The target is an EfeO-type cupredoxin-like domain-containing protein from Candidatus Nomurabacteria, possibly just one domain of it. The binder is an antibody Fv, modelled against a site made mostly of loops.

Target sequence: MSAGTENTSGSPTVADAPSTIKEFTITSKNFSFTPALITVKKGERVKITFENSAGFHDFKIDEYGLATKKTQSPTTEVLEFTADKVGSFEYYCSVGSHRATGMKGTLKVTE

Starting Fv: VH: EVQLVQSGAEVKKPGASVKVSCKASGYTFTNSAVHWVRQAPGQGLEWMGRIIIRSGSTNYAQKFQGRVTMTRDTSISTAYMELSRLRSDDTAVYYCAREFAEYWGQGTLVTVSS VL: QSVLTQPPSVSEAPRQRVTISCSGSSSNDFGFLVHWYQQLPGKAPKLLIYYNRDRAAGVSDRFSGSKSGTSASLAISGLQSEDEADYYCAAEDESGPDFVFGGGTKLTVL

Predicted starting complex, target first:
Amino acid sequence: MSAGTENTSGSPTVADAPSTIKEFTITSKNFSFTPALITVKKGERVKITFENSAGFHDFKIDEYGLATKKTQSPTTEVLEFTADKVGSFEYYCSVGSHRATGMKGTLKVTE
Amino acid sequence: EVQLVQSGAEVKKPGASVKVSCKASGYTFTNSAVHWVRQAPGQGLEWMGRIIIRSGSTNYAQKFQGRVTMTRDTSISTAYMELSRLRSDDTAVYYCAREFAEYWGQGTLVTVSS
Amino acid sequence: QSVLTQPPSVSEAPRQRVTISCSGSSSNDFGFLVHWYQQLPGKAPKLLIYYNRDRAAGVSDRFSGSKSGTSASLAISGLQSEDEADYYCAAEDESGPDFVFGGGTKLTVL
Repeated sequence: MSAGTENTSGSPTVADAPSTIKEFTITSKNFSFTPALITVKKGERVKITFENSAGFHDFKIDEYGLATKKTQSPTTEVLEFTADKVGSFEYYCSVGSHRATGMKGTLKVTE
Repeated sequence: EVQLVQSGAEVKKPGASVKVSCKASGYTFTNSAVHWVRQAPGQGLEWMGRIIIRSGSTNYAQKFQGRVTMTRDTSISTAYMELSRLRSDDTAVYYCAREFAEYWGQGTLVTVSS
Repeated sequence: QSVLTQPPSVSEAPRQRVTISCSGSSSNDFGFLVHWYQQLPGKAPKLLIYYNRDRAAGVSDRFSGSKSGTSASLAISGLQSEDEADYYCAAEDESGPDFVFGGGTKLTVL
């Protein structure tokens, strides 16, 4: 086990403890994401694991500039970001007509 | 169980129009797209176009631009394809198919003869 | 407009393996998502393979699909007389609504 990083106030810090990161696994198949709603608070560090379990899909959130590659299942890709904009933002698959036929969900960021 | 049930066979004269219906059941119709595909006797499959059910947005194959209209009525879970200015080489079986064509209607024979 | 080319016919003996090719135009920089359909005489087409290699529900594992670049293949192993049919590839654009069928391949099991 390598030595851990100490966090101190007033210096550059690593806000990295697993208990402070909001983690979600979002799974795609058959024109759907599961879950279709994730909720976090402004300022939280978020880790999204995109699991493409069936089909050909990607995962995008335009307002956060987040995008995975378009991939044939099975694949896994991780996106990490800080939830710095309050609101409700759509995440969606950009392949073909998937968004238009309902392949989407909501990232809700609360105060 | 997903089903697509089409209207019955039609006989038309050249210059007429035909409107084929496709009634969907067994799934959420508004969360889908419907393709229309035809097959002339002894020939291969020919894609005509597609409609996104929720929005009504369409995309037509260039060959059919100006002659085909695809619509839907979400209150009765039914998609429609209308082909105008019919000619004898429009004689074919017309199919509706869901999404990436994983489910197909039974086909509707349209015969165009004088 | 995209064109998918299939051999007009293929034949092979029972219990053997056959492949059916599907080739797209070389000028397309977008990916294609390839599907395969079986059509028995007088019947509507039936989905076998979607999104290049995913097998439809209830389809035997004797059927498999693959794709490399603009070329795709359907393989059928352990050929049976009931596999005699027309086989179509189709492609849809990853980014848009375009959909096109290949010309079809008649499979004969000799």

The target's loops present Asn30 and Phe31, Ala54 to His57, Lys70, Gln72 to Pro74, and Ser94 to Ser97, while His98, Ala100 and Thr101 are helical. Binder residues are labelled heavy or light and numbered sequentially along each chain, and all other residues are the target's. The baseline is the best design so far, which each round mutates and is compared with. All structures and binding effects are computed, not measured, and may be mistaken.

## Round 1

Heavy A101H + light Y51L is likely an improvement. In CDR-L2, light Tyr51 lies against Gly55, Phe56 and His98, and hydrogen-bonds to His98. Leucine gives up that bond and Phe56 but reaches Phe31, keeping its other packing and the backbone bond to Gln72. In CDR-H3, heavy His101 brushes Phe31, where alanine has no lasting contact.

Light Tyr50 also settles against Phe31, and heavy Glu99 bonds to Ser97. Better burial of the Phe31 ring may explain the gain, though neither mutation can be credited alone. Both enter the baseline.

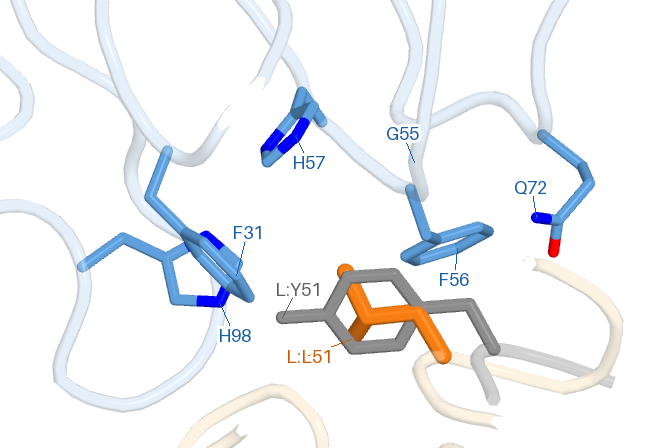
Light Y51L among target Phe31, Gly55, Phe56, Gln72 and His98, with the old side chain gray, the new one orange and target residues blue. Dashes in these pictures mark polar contacts in a single prediction; the text goes by what most predictions agree on, which may be fewer bonds.

## Round 2

With heavy S32N + light E94F, the binder likely ranks far below the baseline. Heavy Ser32 in CDR-H1 only grazes Thr101, but light Glu94 in CDR-L3 rests on Phe56, forms a salt bridge with Lys70 and shares a backbone hydrogen bond with Gly96. The mutant cannot be placed reliably, so its contacts are unknown. A rigid phenyl ring may be too bulky here, though the heavy mutation could contribute.

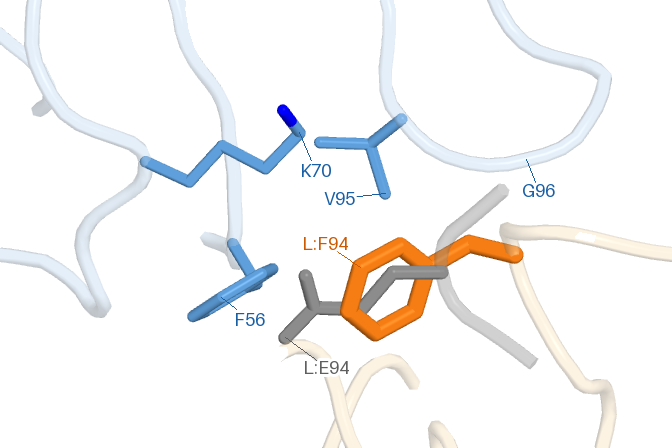
Light E94F with target Phe56, Lys70, Val95 and Gly96.

## Round 3

Predicted binding after heavy A33P + light L33Y + light D54E deteriorates sharply. In the baseline, heavy Ala33 skims Thr101, light Leu33 in CDR-L1 leans on Phe56, and light Asp54 in CDR-L2 bonds to the Gly55 backbone. No trustworthy pose emerges for the mutant. Proline could strain its loop, tyrosine could crowd Phe56, and glutamate could overreach the backbone, but these possibilities cannot be separated.

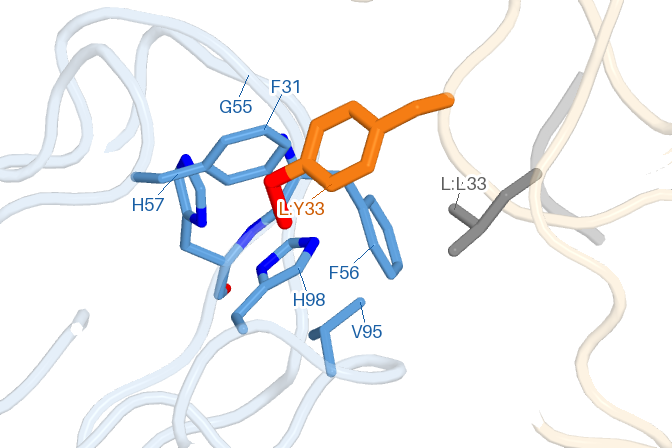
Light L33Y with target Phe31, Gly55, Phe56, Val95 and His98.

## Round 4

Given heavy N31S + heavy I52T, modelled binding drops steeply. Heavy Asn31 sits at the fringe, near Thr101 and Gly102, while heavy Ile52 in CDR-H2 covers Ala100. Again the complex has no dependable arrangement. Threonine is smaller and more polar than isoleucine, so poorer cover of the alanine methyl is a plausible cause.

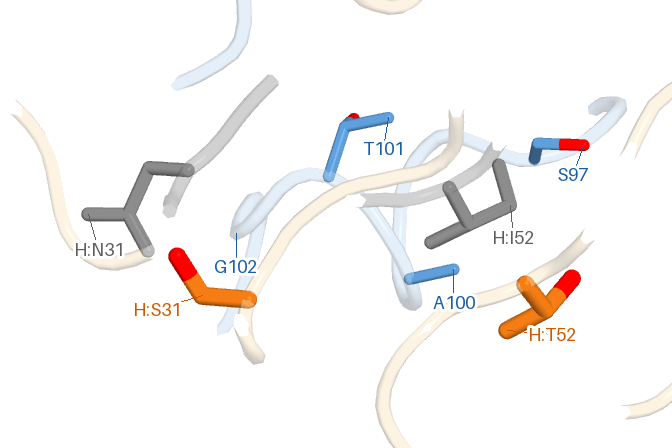
Heavy I52T and N31S near target Ser97, Ala100, Thr101 and Gly102.

## Round 5

The predicted effect of heavy F100P + light S95H on binding is positive. Heavy Phe100 contacts Phe31, and proline keeps that contact while adding Thr101. Its neighbour, heavy His101, now nestles against Asn30 and Phe31 and bonds to the Asn30 backbone. The compact, rigid proline may shape CDR-H3 so that the histidine can reach.

Light position 95 merely trades a faint contact with Gly96 for one with Lys70, although its share of the gain is not isolated. Both mutations are carried forward.

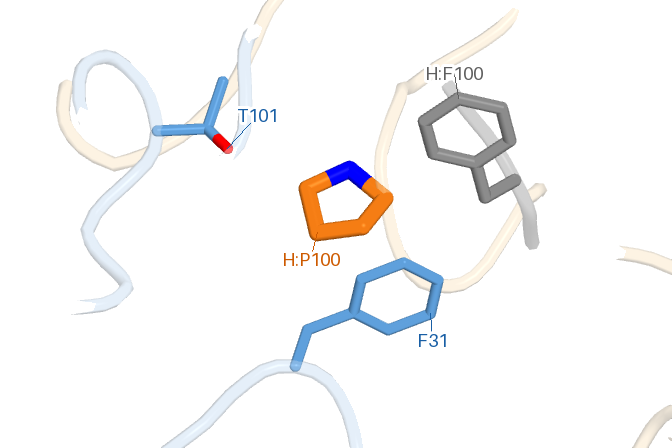
Heavy F100P with target Phe31 and Thr101, the old binder overlaid on the new pose.

## Round 6

The expected effect of heavy I52F + heavy E99R + light Y50P on affinity is strongly detrimental. The Fv adopts a different pose. Heavy position 52 leaves Ala100 for Glu51, Ser53 and Pro74, and heavy position 99 moves from the edge of Ser97 and Thr101 to Pro74. Light framework position 50 loses Phe31 and finds no replacement. Added bulk, a reversed charge and a lost aromatic ring could each unsettle the original fit.

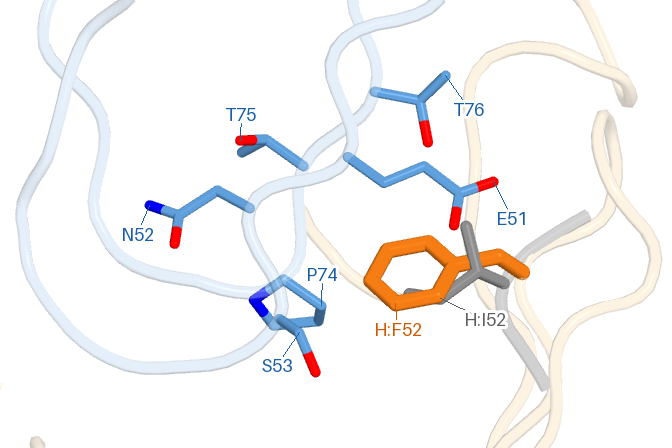
Heavy I52F near target Glu51, Ser53 and Pro74, the old binder overlaid on the new pose.

## Round 7

Heavy S32N + light N52Q is likely a setback. Heavy Asn32 loses the slight touch that serine has on Thr101, while light Gln52 in CDR-L2 keeps asparagine's hydrogen bond to Gln72. Light Leu33 gains Val95 and light Leu51 gains Phe56, but heavy His101 slips off Phe31. The longer side chains may shift the Fv at the expense of CDR-H3. The baseline stays.

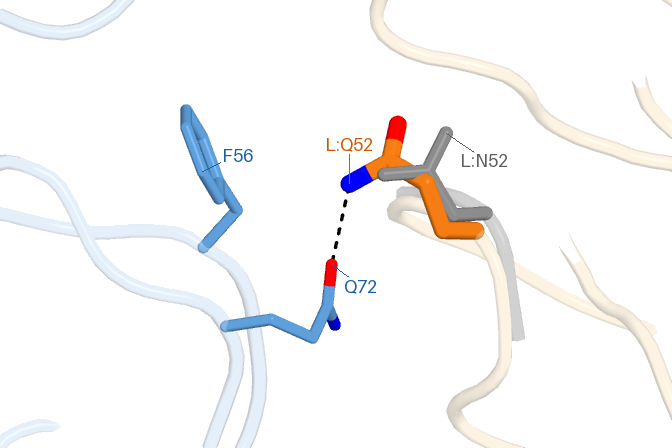
Light N52Q with target Phe56 and Gln72.

## Round 8

With heavy P100Y + light F30G + light L51Y, the binder likely ranks below the baseline. Light Tyr51 recovers Phe56 and the hydrogen bond to His98, and light His95 closes on Lys70. Light position 30 has no stable target contact either way.

Heavy Tyr100 keeps Phe31 but exchanges Thr101 for His98. Heavy His101 loses its hold on Asn30, and the salt bridge from light Glu94 to Lys70 breaks. These losses apparently outweigh the added aromatic contacts.

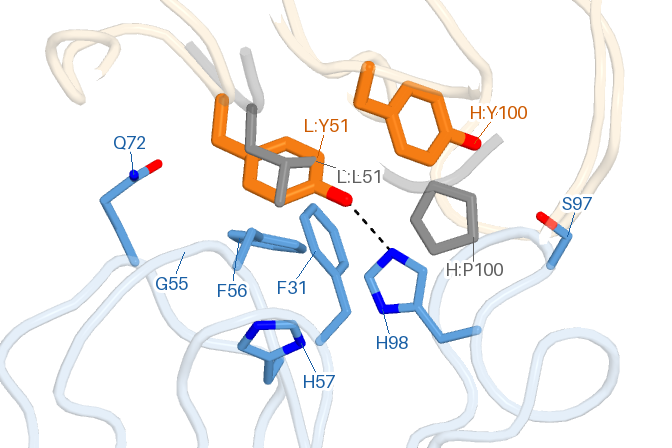
Light L51Y and heavy P100Y with target Phe31, Gly55, Phe56, Gln72 and His98.

## Round 9

Modelled binding after heavy R50K + light N52S deteriorates. In CDR-H2, heavy Lys50 preserves arginine's hydrogen bond to Ser97. Light Ser52, however, seems too short to bond to Gln72 and only brushes it. Light Glu94 also loses its salt bridge with Lys70. The weaker polar network may account for the decline.

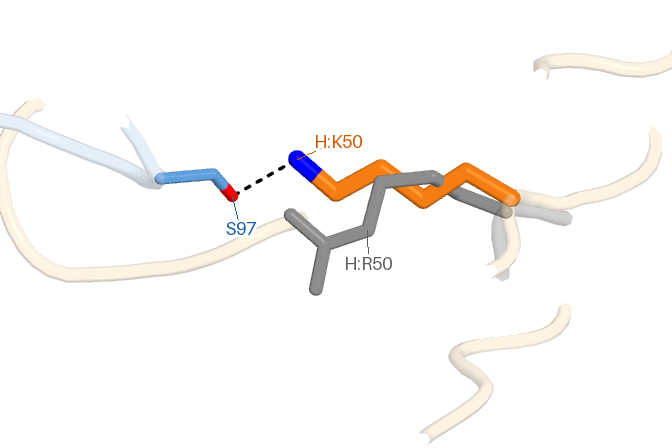
Heavy R50K with target Ser97.

## Round 10

Given light F30K + light L51D, predicted binding stays level. Light position 30 remains clear of the target. Light Asp51 gives up Phe31 and His98 but keeps Gly55 and the backbone bond to Gln72, and it both contacts Phe56 and bonds to its backbone. Light Asp54 adds a bond to Ser73. Polar gains seem to offset lost packing, and the baseline is unchanged.

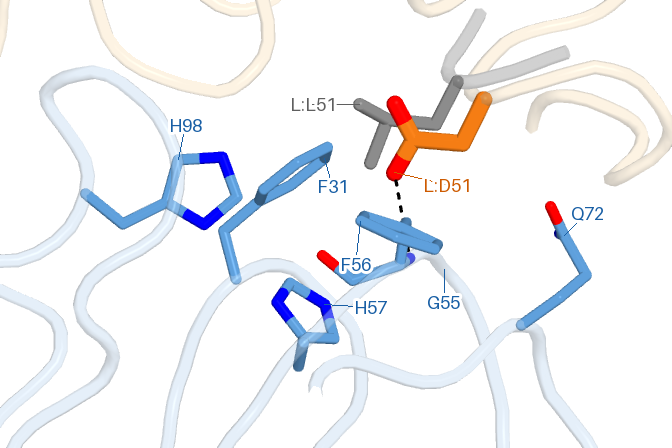
Light L51D with target Phe31, Gly55, Phe56, Gln72 and His98.

## Round 11

The computed effect of heavy P100F + heavy H101A + light P97S on binding is negative. The heavy mutations restore the starting residues: heavy Phe100 reaches Phe31 but not Thr101, and heavy Ala101 loses Asn30 and Phe31 altogether. The bond from heavy Arg50 to Ser97 goes too. Light position 97 is out of contact before and after, which points to the CDR-H3 pair without proving it responsible.

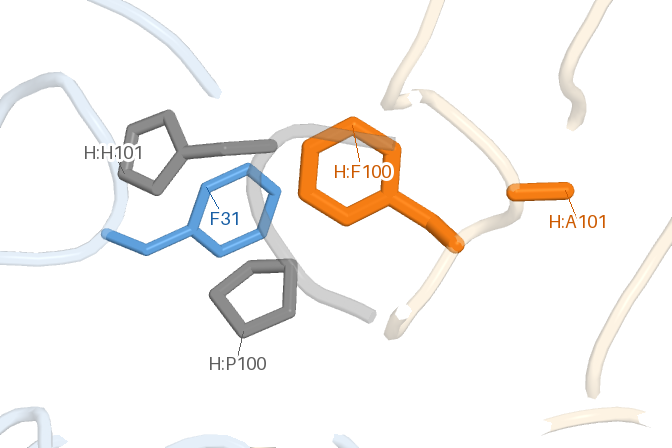
Heavy P100F and H101A near target Phe31, the old binder overlaid on the new pose.

## Round 12

The expected effect of heavy A33L + heavy P100T on affinity is severely detrimental. Heavy Leu33 presses on Thr101, which alanine only skims. Heavy Thr100 retains Phe31 but loses Thr101, and heavy His101 loses both its Phe31 packing and its bond to the Asn30 backbone. As in rounds 8 and 11, replacing the proline accompanies a poorer CDR-H3 fit, suggesting that its backbone constraint matters.

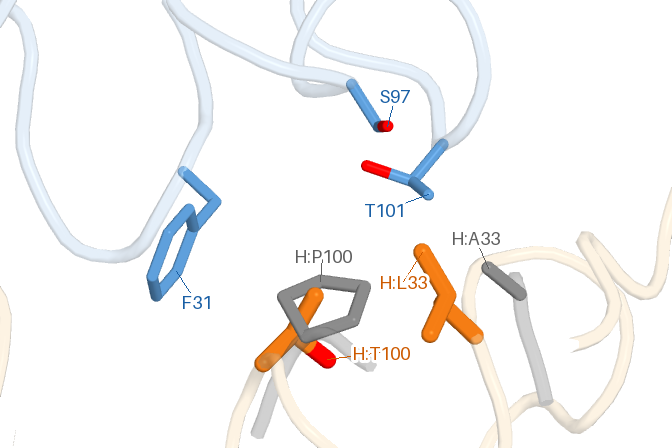
Heavy P100T and A33L with target Phe31, Ser97 and Thr101.

## Round 13

Light L51Y + light D54Q is likely a major setback. Light Tyr51 again adds Phe56 and a bond to His98. Light Gln54 keeps aspartate's bond to the Gly55 backbone, lies against Ala54 and Gly55, and bonds to Ser73. The only loss is the bond from heavy Arg50 to Ser97, so the contacts do not explain a decline this large.

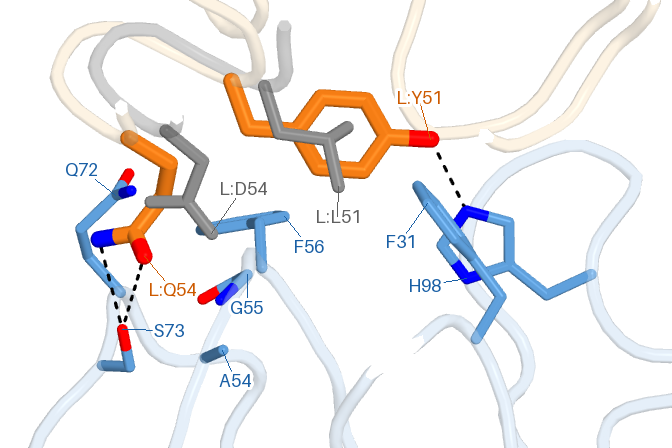
Light L51Y and D54Q with target Ala54, Gly55, Phe56, Gln72, Ser73 and His98.

## Round 14

With heavy E99D + light E94I + light D98T, the binder likely ranks above the baseline. Light Ile94 gives up glutamate's salt bridge and instead sits against Phe56 and Lys70, keeping the backbone bond with Gly96. A branched aliphatic group plausibly suits the phenyl ring and the lysine's hydrocarbon stem.

Heavy Asp99 still grazes Thr101 but no longer Ser97, and light position 98 stays out of contact. Light Ile94 is the most visible change, but the gain belongs to the set, and all three join the baseline.

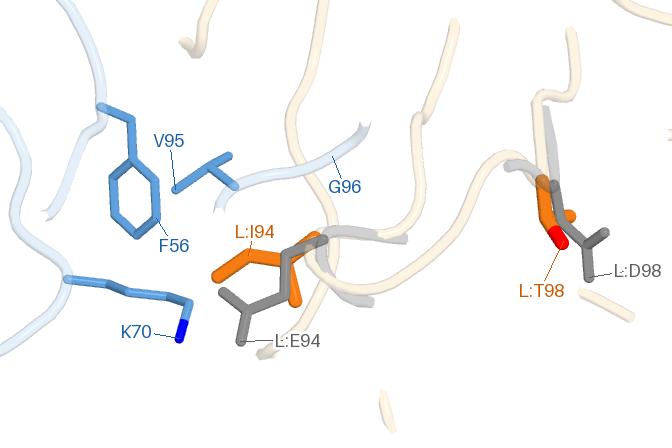
Light E94I and D98T with target Phe56, Lys70, Val95 and Gly96.

## Round 15

Predicted binding after heavy S32P + heavy A33P + heavy H101S deteriorates greatly. Heavy Pro32 lightly meets Ala100 as well as Thr101, and heavy Pro33 rests firmly on both. But heavy Ser101 loses all of histidine's contacts with Asn30 and Phe31, heavy Pro100 comes off Thr101, and heavy Arg54 approaches the similarly charged Lys104. A weakened CDR-H3, charge repulsion and strain from adjacent prolines could all contribute.

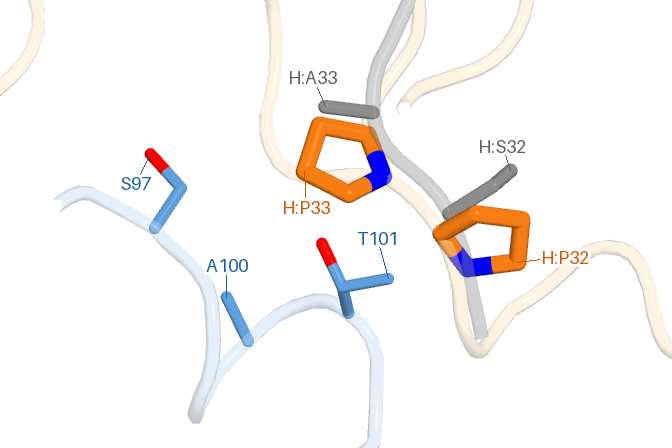
Heavy A33P and S32P with target Ser97, Ala100 and Thr101.

## Round 16

Given heavy V34I + heavy E102D, computed binding stays level. Heavy position 34 in CDR-H1 and heavy position 102 in CDR-H3 make no lasting target contact in either form. Both mutations are conservative and probably leave the binding surface intact. Neither is kept.

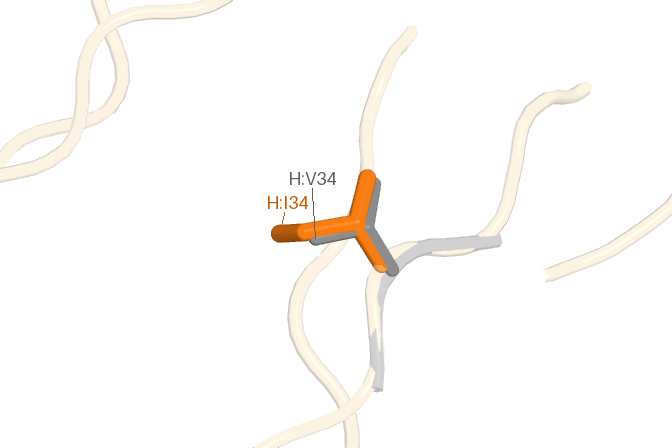
Heavy V34I, with no target residue close enough to be drawn.

## Round 17

The predicted effect of heavy A33L + heavy I53M on binding is neutral. Heavy Leu33 again firms up the contact with Thr101, while heavy Arg50 loses its bond to Ser97, and the two changes may cancel. Heavy position 53 in CDR-H2 stays away from the target. The baseline holds, and leucine's tolerance here suggests that heavy P100T is the more damaging mutation in round 12.

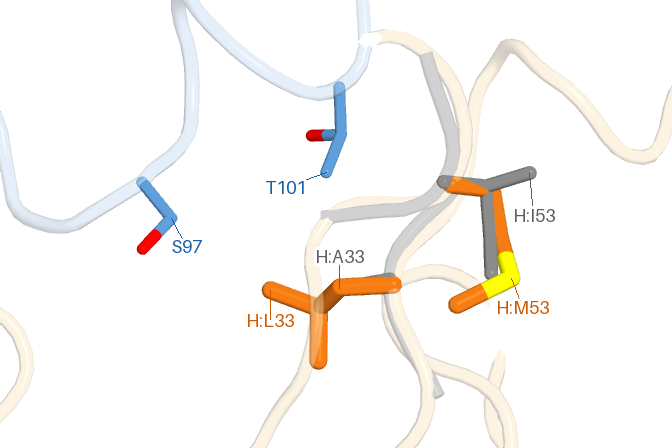
Heavy A33L and I53M with target Ser97 and Thr101.

## The resulting design

The best design is the round 14 baseline, carrying heavy E99D + F100P + A101H and light Y51L + E94I + S95H + D98T. It is predicted to bind far better than the start, with moderate confidence in the modelled interface.

Final Fv: VH: EVQLVQSGAEVKKPGASVKVSCKASGYTFTNSAVHWVRQAPGQGLEWMGRIIIRSGSTNYAQKFQGRVTMTRDTSISTAYMELSRLRSDDTAVYYCARDPHEYWGQGTLVTVSS VL: QSVLTQPPSVSEAPRQRVTISCSGSSSNDFGFLVHWYQQLPGKAPKLLIYLNRDRAAGVSDRFSGSKSGTSASLAISGLQSEDEADYYCAAEDIHGPTFVFGGGTKLTVL

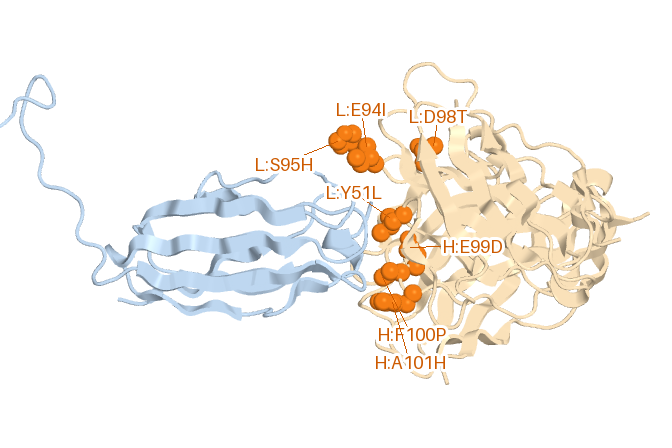
The whole final complex, with the target pale blue, the binder pale orange and side chains that differ from the start as orange spheres.

## What the target wants

The predictions favor closely fitted cover for the target's aromatic rings. Phe31 is surrounded by heavy Pro100, heavy His101, light Tyr50 and light Leu51. The proline also reaches Thr101 and appears to position the histidine for its bond to the Asn30 backbone. Phe56 suits the aliphatic light Leu33 and light Ile94, with the latter and light His95 lying against Lys70, so a salt bridge there appears dispensable. Heavy Ile52 supplies nonpolar cover for Ala100.

The favored polar partners are light Asn52 for Gln72, light Arg53 for Gln72 and the Ser73 backbone, light Asp54 for the Gly55 backbone, and heavy Arg50 for Ser97. Backbone bonds from light position 51 to Gln72 and light position 94 to Gly96 persist through several side-chain changes, and light position 51 appears to tolerate aspartate.

The predictions argue against replacing heavy Pro100, His101 or Ile52, changing the length of light Asn52 or Asp54, adding prolines to CDR-H1, and placing aromatic rings at light positions 33, 51 or 94. These warnings come from combined mutations, so each is tentative. Extra contacts alone do not make a better prediction, especially when CDR-H3 loses its fit against Asn30 and Phe31.